# Nanobody variants against a Prevotellaceae uracil-DNA glycosylase-like protein

The target is a uracil-DNA glycosylase-like domain-containing protein from Prevotellaceae.

Target sequence, possibly a single domain: MPTEVCEALDKYQPEYVVVWGKRLWDKMPGERWQDGEPIVVDGCSTATGAYLLNNGRRVKTMAVNHPSVGYSWDYWYRVLEKFFLH

Starting nanobody, numbered sequentially along the chain: EVQLVESGGGVVQPGGSLRLSCAASGFTFSSYSTYWYRQAAGIERELIASIFFFGLIIYVKSVKGRFTISRDNSENTMYLQMNSLRAEDTGLYYCAKMYLPSDSGLVFIMRGKDYWGQGTLVTVSS

All structures and effects on binding are computed predictions, not measurements.

## 1. Y99G + F108I + R111D

In the binder's CDR3, Y99 hydrogen-bonds to target Y12, F108 covers target A8, L9, Y12, P14 and V17, and R111 lies against target E15. Predicted affinity falls sharply relative to the starting design, which remains the current lead. The variant has no reliable modelled pose. Removing aromatic surface and placing an aspartate near an acidic target residue could both contribute.

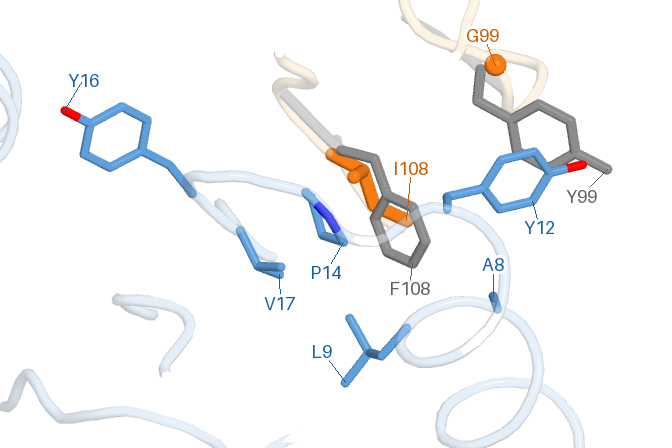
F108I and Y99G beside target A8, L9, Y12, P14, Y16 and V17, with old side chains gray, new ones orange and target residues blue. Dashes in these pictures mark polar contacts in a single prediction; only those that persist from model to model count as bonds in the text.

## 2. F54W + L56I

In CDR2, F54 contacts target W20, V64 and W73, while L56 meets target W73 and W76. The pair is predicted to be deleterious and is dropped. The new contacts are uncertain, but both positions stay hydrophobic, which suggests that side-chain shape matters on this aromatic surface.

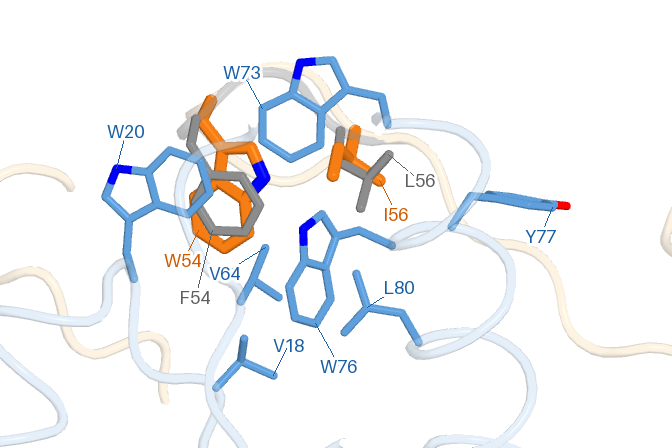
F54W and L56I among target V18, W20, V64, W73, W76, Y77 and L80.

## 3. G105N

G105 in CDR3 forms a main-chain hydrogen bond with target W20. With asparagine here, predicted affinity falls, so glycine stays. No dependable pose emerges. The loop may need glycine's backbone freedom, or its lack of a side chain, to approach the target strand.

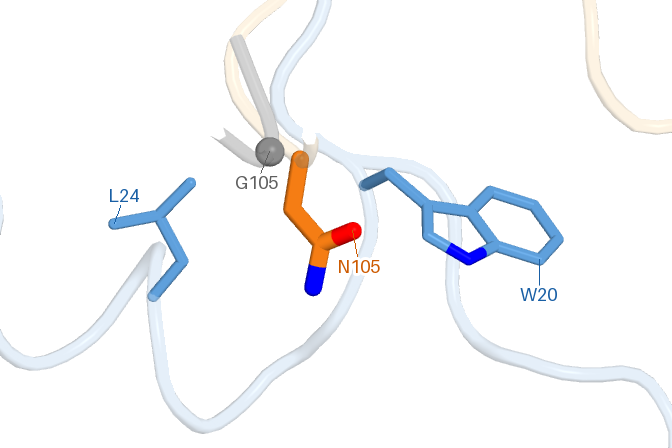
G105N next to target W20 and L24.

## 4. Y59R + V107I

Y59 in CDR2 only grazes target Y77 and E81. V107 in CDR3 rests on target V18 and hydrogen-bonds to its backbone. The variant is predicted to be deleterious, leaving the current lead unchanged. Its placement is uncertain: isoleucine might crowd the paired backbones, but the arginine could equally be responsible.

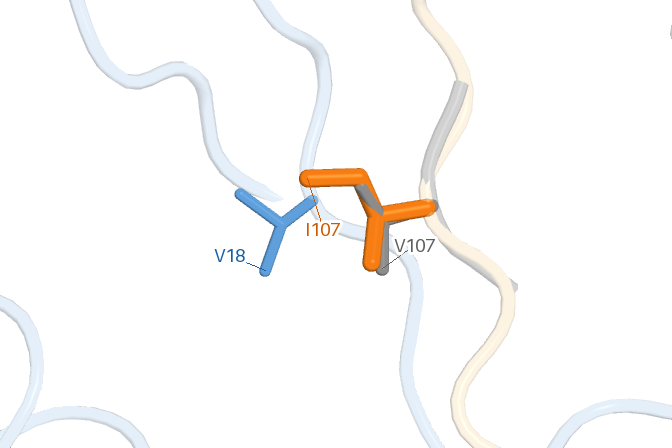
V107I beside target V18.

## 5. L56E + V107W + M110W

L56 in CDR2 touches target W73 and W76. In CDR3, V107 pairs with target V18, and M110 lies over target Y12 and P14. Predicted affinity falls steeply, and none of the mutations is kept. The complex cannot be modelled with confidence, though a charge against tryptophans and bulky rings along the strand are both plausible liabilities.

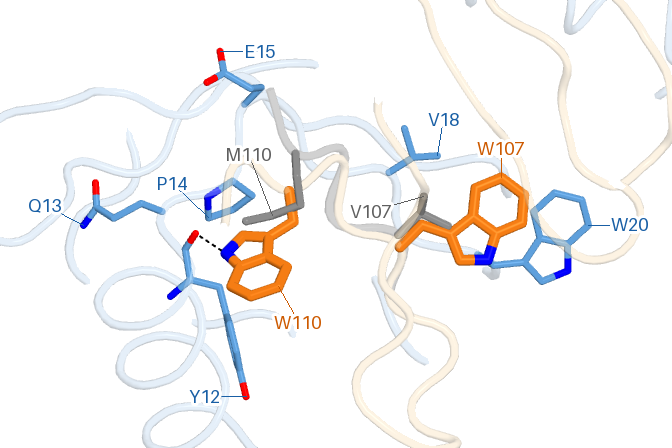
V107W and M110W with target Y12, Q13, P14, E15, V18 and W20.

## 6. I58Y + K113A

I58 in CDR2 sits against the target's helical Y77, L80 and F84, while K113 in CDR3 has no persistent partner. The pair is predicted to be beneficial and becomes the current lead.

Binder Y58 keeps those helix contacts and also reaches target E81, whereas A113 makes no steady contact. Target V18 gains contact with binder F54 and loses packing with binder F52 and V107. The larger ring may cover the helix better, although its effect cannot be separated from removal of the lysine.

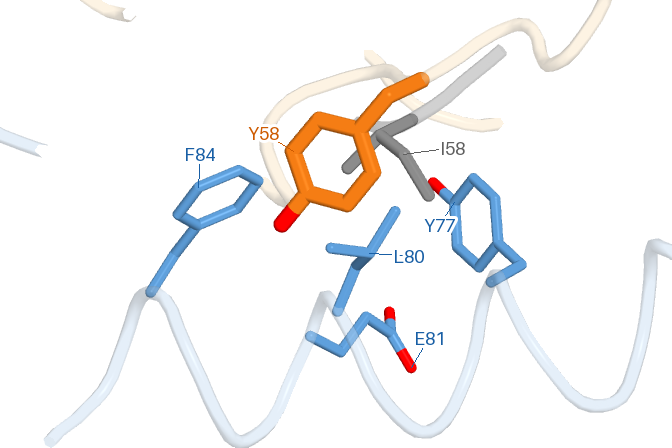
I58Y against target Y77, L80, E81 and F84.

## 7. L56R + Y58W + F108M

In the current lead, L56 contacts target W73, W76 and L80, and Y58 spans target Y77, L80, E81 and F84. Binder F108 occupies the patch around target L9 and V17. This combination is predicted to be strongly deleterious and is set aside. It yields no trustworthy pose. Arginine, like glutamate in variant 5, may suit the nonpolar surroundings of binder position 56 poorly, but neither is tested alone.

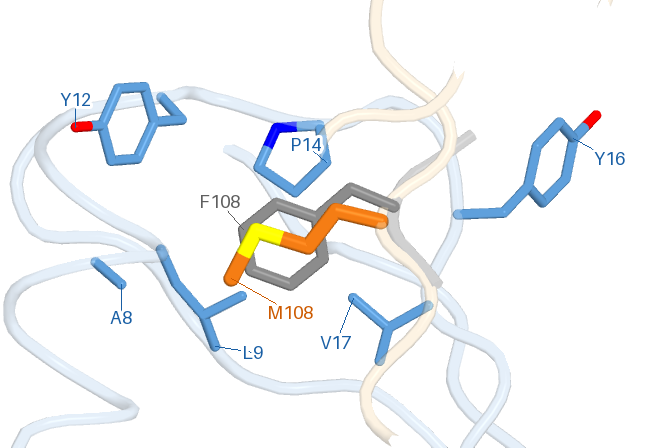
F108M near target A8, L9, Y12, P14, Y16 and V17.

## 8. Y99A + F108A

Both CDR3 rings touch target Y12, and F108 also reaches target A8, L9, P14 and V17. Predicted affinity falls by a large margin, so the current lead stands.

Binder A99 still meets target Y12, now joined by binder L100, but A108 retains only target P14. Binder L56 loses target W76, and binder L106 loses target L24. Reduced nonpolar burial may contribute, though that does not establish that either ring is essential.

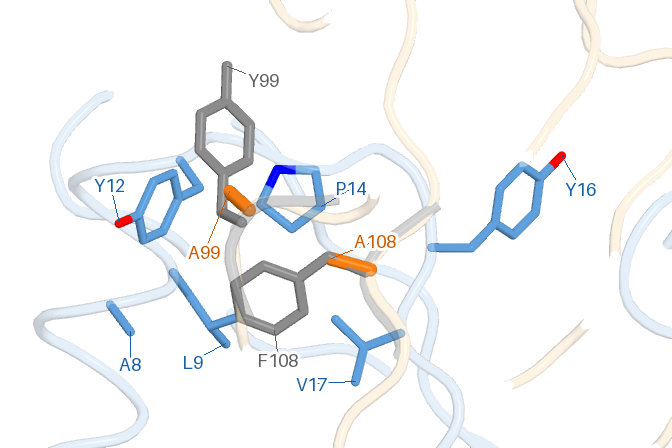
F108A and Y99A with target A8, L9, Y12, P14, Y16 and V17.

## 9. Y99G + F108V + M110G

The same rings change together with M110, their CDR3 neighbour on target Y12 and P14. Predicted affinity rises, and all three mutations pass into the current lead.

Binder V108 contacts only target P14, while G99 and G110 merely brush target Y12 and E15, respectively. Binder L100 and D114 settle against target Y12, and binder L106 loses target L24. Binder R111 leaves target E15 and nears the like-charged target R57. These contacts do not readily explain the gain, especially given the similar losses in variant 8. Perhaps strand-favoring valine and flexible glycine let the loop sit with less strain.

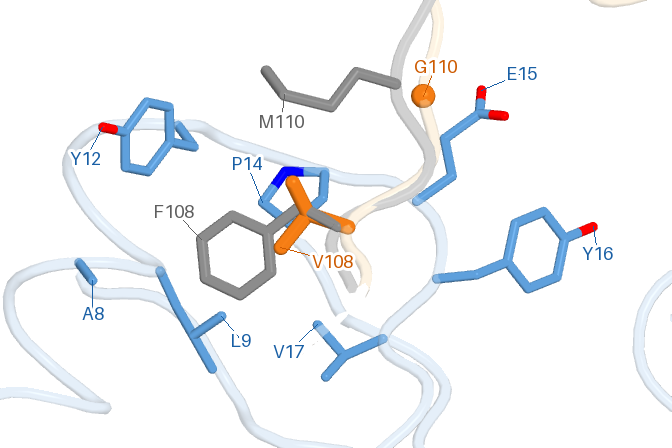
F108V and M110G beside target A8, L9, Y12, P14, E15, Y16 and V17.

## 10. F54L + L106V + V108E

F54 in CDR2 nestles among target V18, W20, V64 and W73. In CDR3, L106 touches target V19 and M28, and V108 touches target P14. The mutations are predicted to be highly deleterious together and are discarded. The binding geometry is unresolved, but shortening hydrophobic side chains while adding a carboxylate near nonpolar surface probably weakens packing.

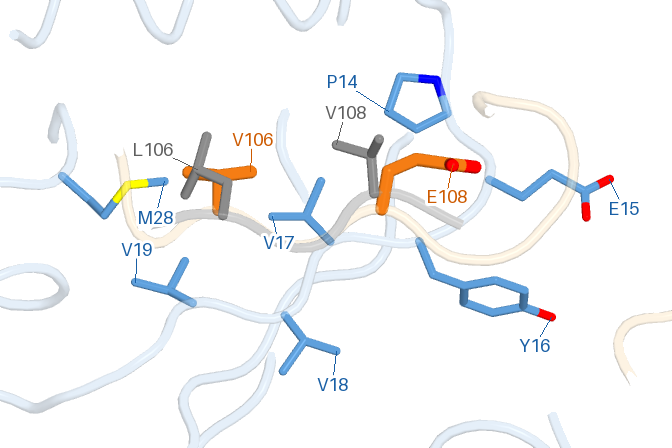
L106V and V108E along target P14 through V19 and M28.

## 11. F52I + F53M + G105K

In CDR2, F52 leans on target L80 and F84, and F53 on target W20, whose backbone bonds to binder G105. A large fall in predicted affinity follows, and the current lead is retained. No reliable pose is available. The result fits the glycine preference seen in variant 3, although losing the aromatic rings may also matter.

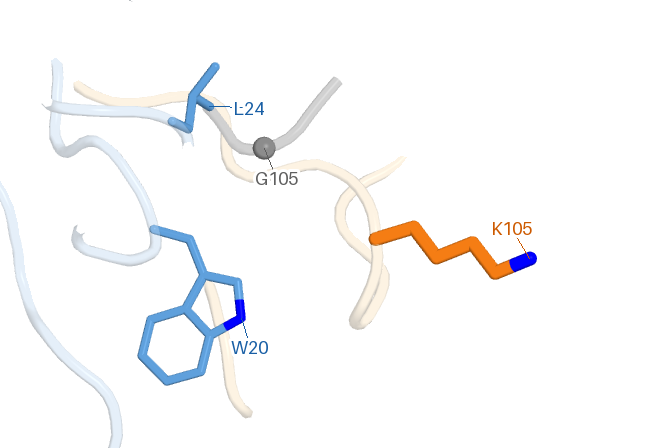
G105K near target W20 and L24, with the variant laid onto the earlier design's pose.

## 12. S104G + V108I + G110L

Within CDR3, S104 skims target L24, V108 rests on target P14, and G110 lightly touches target E15. The variant is predicted to be strongly deleterious and is not carried forward. Its contacts cannot be assigned confidently. Added bulk at binder positions 108 and 110 might disturb the loop's fit, or the new glycine might loosen it.

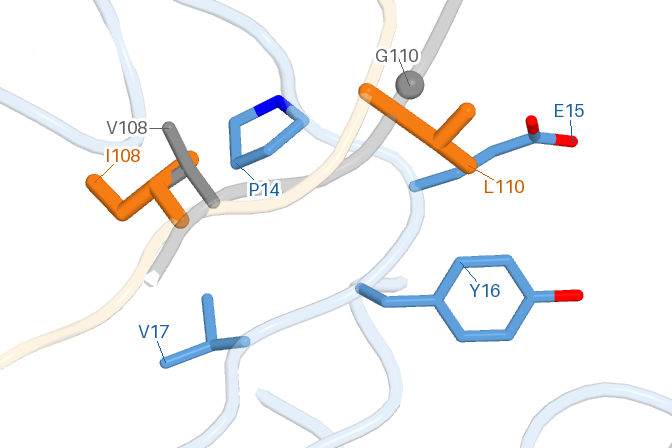
V108I and G110L with target P14, E15, Y16 and V17.

## 13. G99Y

G99 in CDR3 makes only glancing contact with target Y12, and this mutation restores the starting tyrosine. It is predicted to be beneficial, making this variant the current lead.

Binder Y99 lies against target Y12, while binder D114 loses that contact and binder L56 loses target L80. Binder R111 now hydrogen-bonds to the backbone of target P14 and rests against target E15 and R57. The ring probably adds packing and helps organize the loop. This single mutation suggests that variant 9 gains despite Y99G.

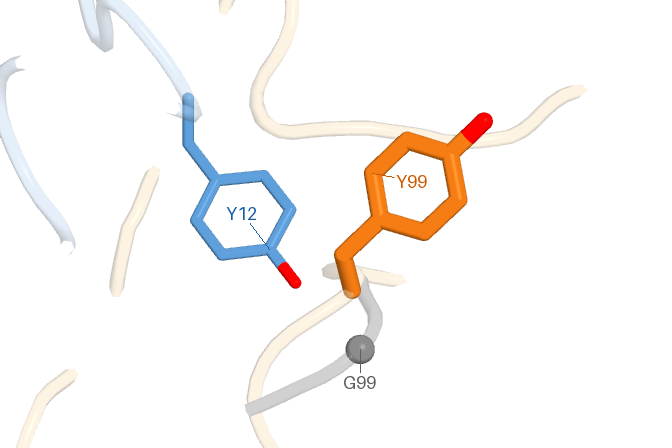
G99Y beside target Y12.

## 14. T34V + A113S

T34 in CDR1 has no lasting target contact. A113 in CDR3 by now forms a main-chain hydrogen bond with target Y12 and touches target P14. Predicted affinity falls markedly, and the pair is dropped.

Neither new residue engages the target steadily. Binder R111 loses its bond to target P14, binder L100 leaves target Y12, and binder F54 leaves target V18, although binder L56 regains target L80. Polar serine may unsettle this end of CDR3, but an indirect effect of T34V remains possible.

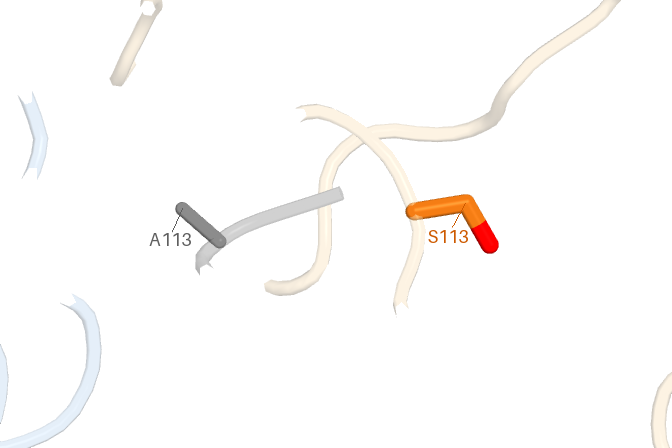
A113S with the old binder laid onto the new pose and no target residue close enough to draw.

## 15. G105P + L106F

In CDR3, G105 bonds to the backbone of target W20, and L106 contacts target V19 and M28. These mutations are predicted to be strongly deleterious, so neither is kept.

Binder P105 touches target L24 but lacks the hydrogen bond, and F106 meets target V5, V17 and V19. The bonds from binder R111 to target P14 and binder A113 to target Y12 disappear, as does contact between binder Y58 and target L80. Proline, which is rigid and has no amide hydrogen, may break the strand pairing, while the larger ring may displace the loop.

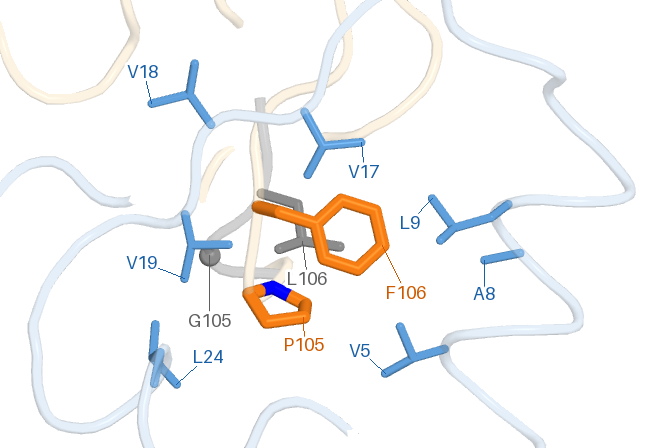
L106F and G105P among target V5, A8, L9, V17, V18, V19 and L24.

## 16. Y59F + V107Y

Y59 in CDR2 now hydrogen-bonds through its backbone to target Y77, and V107 in CDR3 pairs with and rests on target V18. Predicted affinity falls far below that of the current lead, which stays. The pose is uncertain. Since phenylalanine can make the same backbone bond, crowding at binder position 107 seems the likelier cause, consistent with variants 4 and 5.

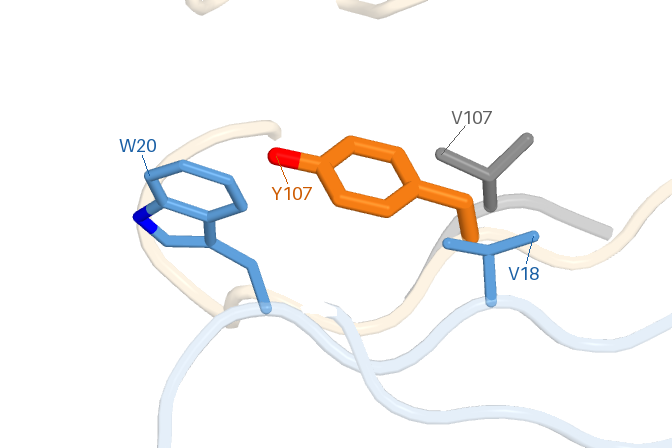
V107Y next to target V18 and W20.

## 17. F29I + A113S

F29 in CDR1 makes no consistent target contact, while A113 in CDR3 engages target Y12 and P14. The pair is predicted to be highly deleterious and is not adopted.

Neither replacement holds a target contact. Again binder L100 leaves target Y12, and binder R111 loses its bond to target P14. Binder Y99 gains a hydrogen bond to target Y12 and binder L106 reaches target L24, but framework E44 approaches the like-charged target E15. The resemblance to variant 14 implicates serine without isolating it.

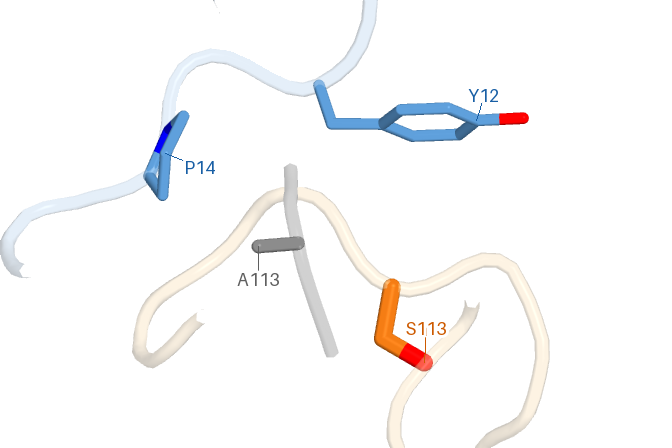
A113S near target Y12 and P14.

## The best design and what the target favors

Variant 13 is the best overall. It carries I58Y + F108V + M110G + K113A, has a confidently modelled interface, and far exceeds the starting design in predicted affinity.

Final sequence: EVQLVESGGGVVQPGGSLRLSCAASGFTFSSYSTYWYRQAAGIERELIASIFFFGLIYYVKSVKGRFTISRDNSENTMYLQMNSLRAEDTGLYYCAKMYLPSDSGLVVIGRGADYWGQGTLVTVSS

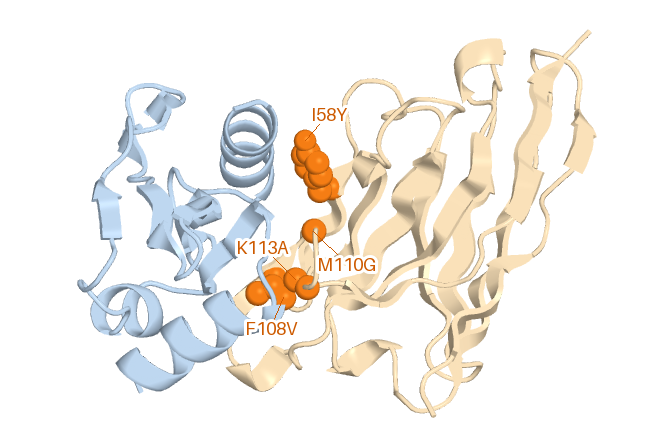
The final complex, with the target pale blue, the binder pale orange and side chains that differ from the start as orange spheres.

The predictions favor a CDR3 that pairs backbone to backbone with the target strand: binder G105 with target W20, V107 with target V18, and I109 with target E15 and Y16. Glycine is preferred at binder position 105, followed by leucine at 106 against target V19 and M28, and compact valine at 107.

Around target Y12 and P14, the favored binder has tyrosine at 99, valine at 108 combined with glycine at 110, and alanine at 113. In this arrangement binder R111, G112 and A113 add hydrogen bonds to the target backbone. Of these preferences, only the tyrosine is tested alone.

In CDR2, the predictions favor aromatic and nonpolar side chains. Binder F53, F54 and L56 cover the surface around target W20 and W73, F52 meets target F84, and Y58 lies along the helix from target Y77 to F84.

They disfavor replacing binder G105. On the weaker evidence of combined mutations, they also disfavor enlarging V107, placing charge at binder positions 56 or 108, reshaping the CDR2 phenylalanines, and putting serine at 113.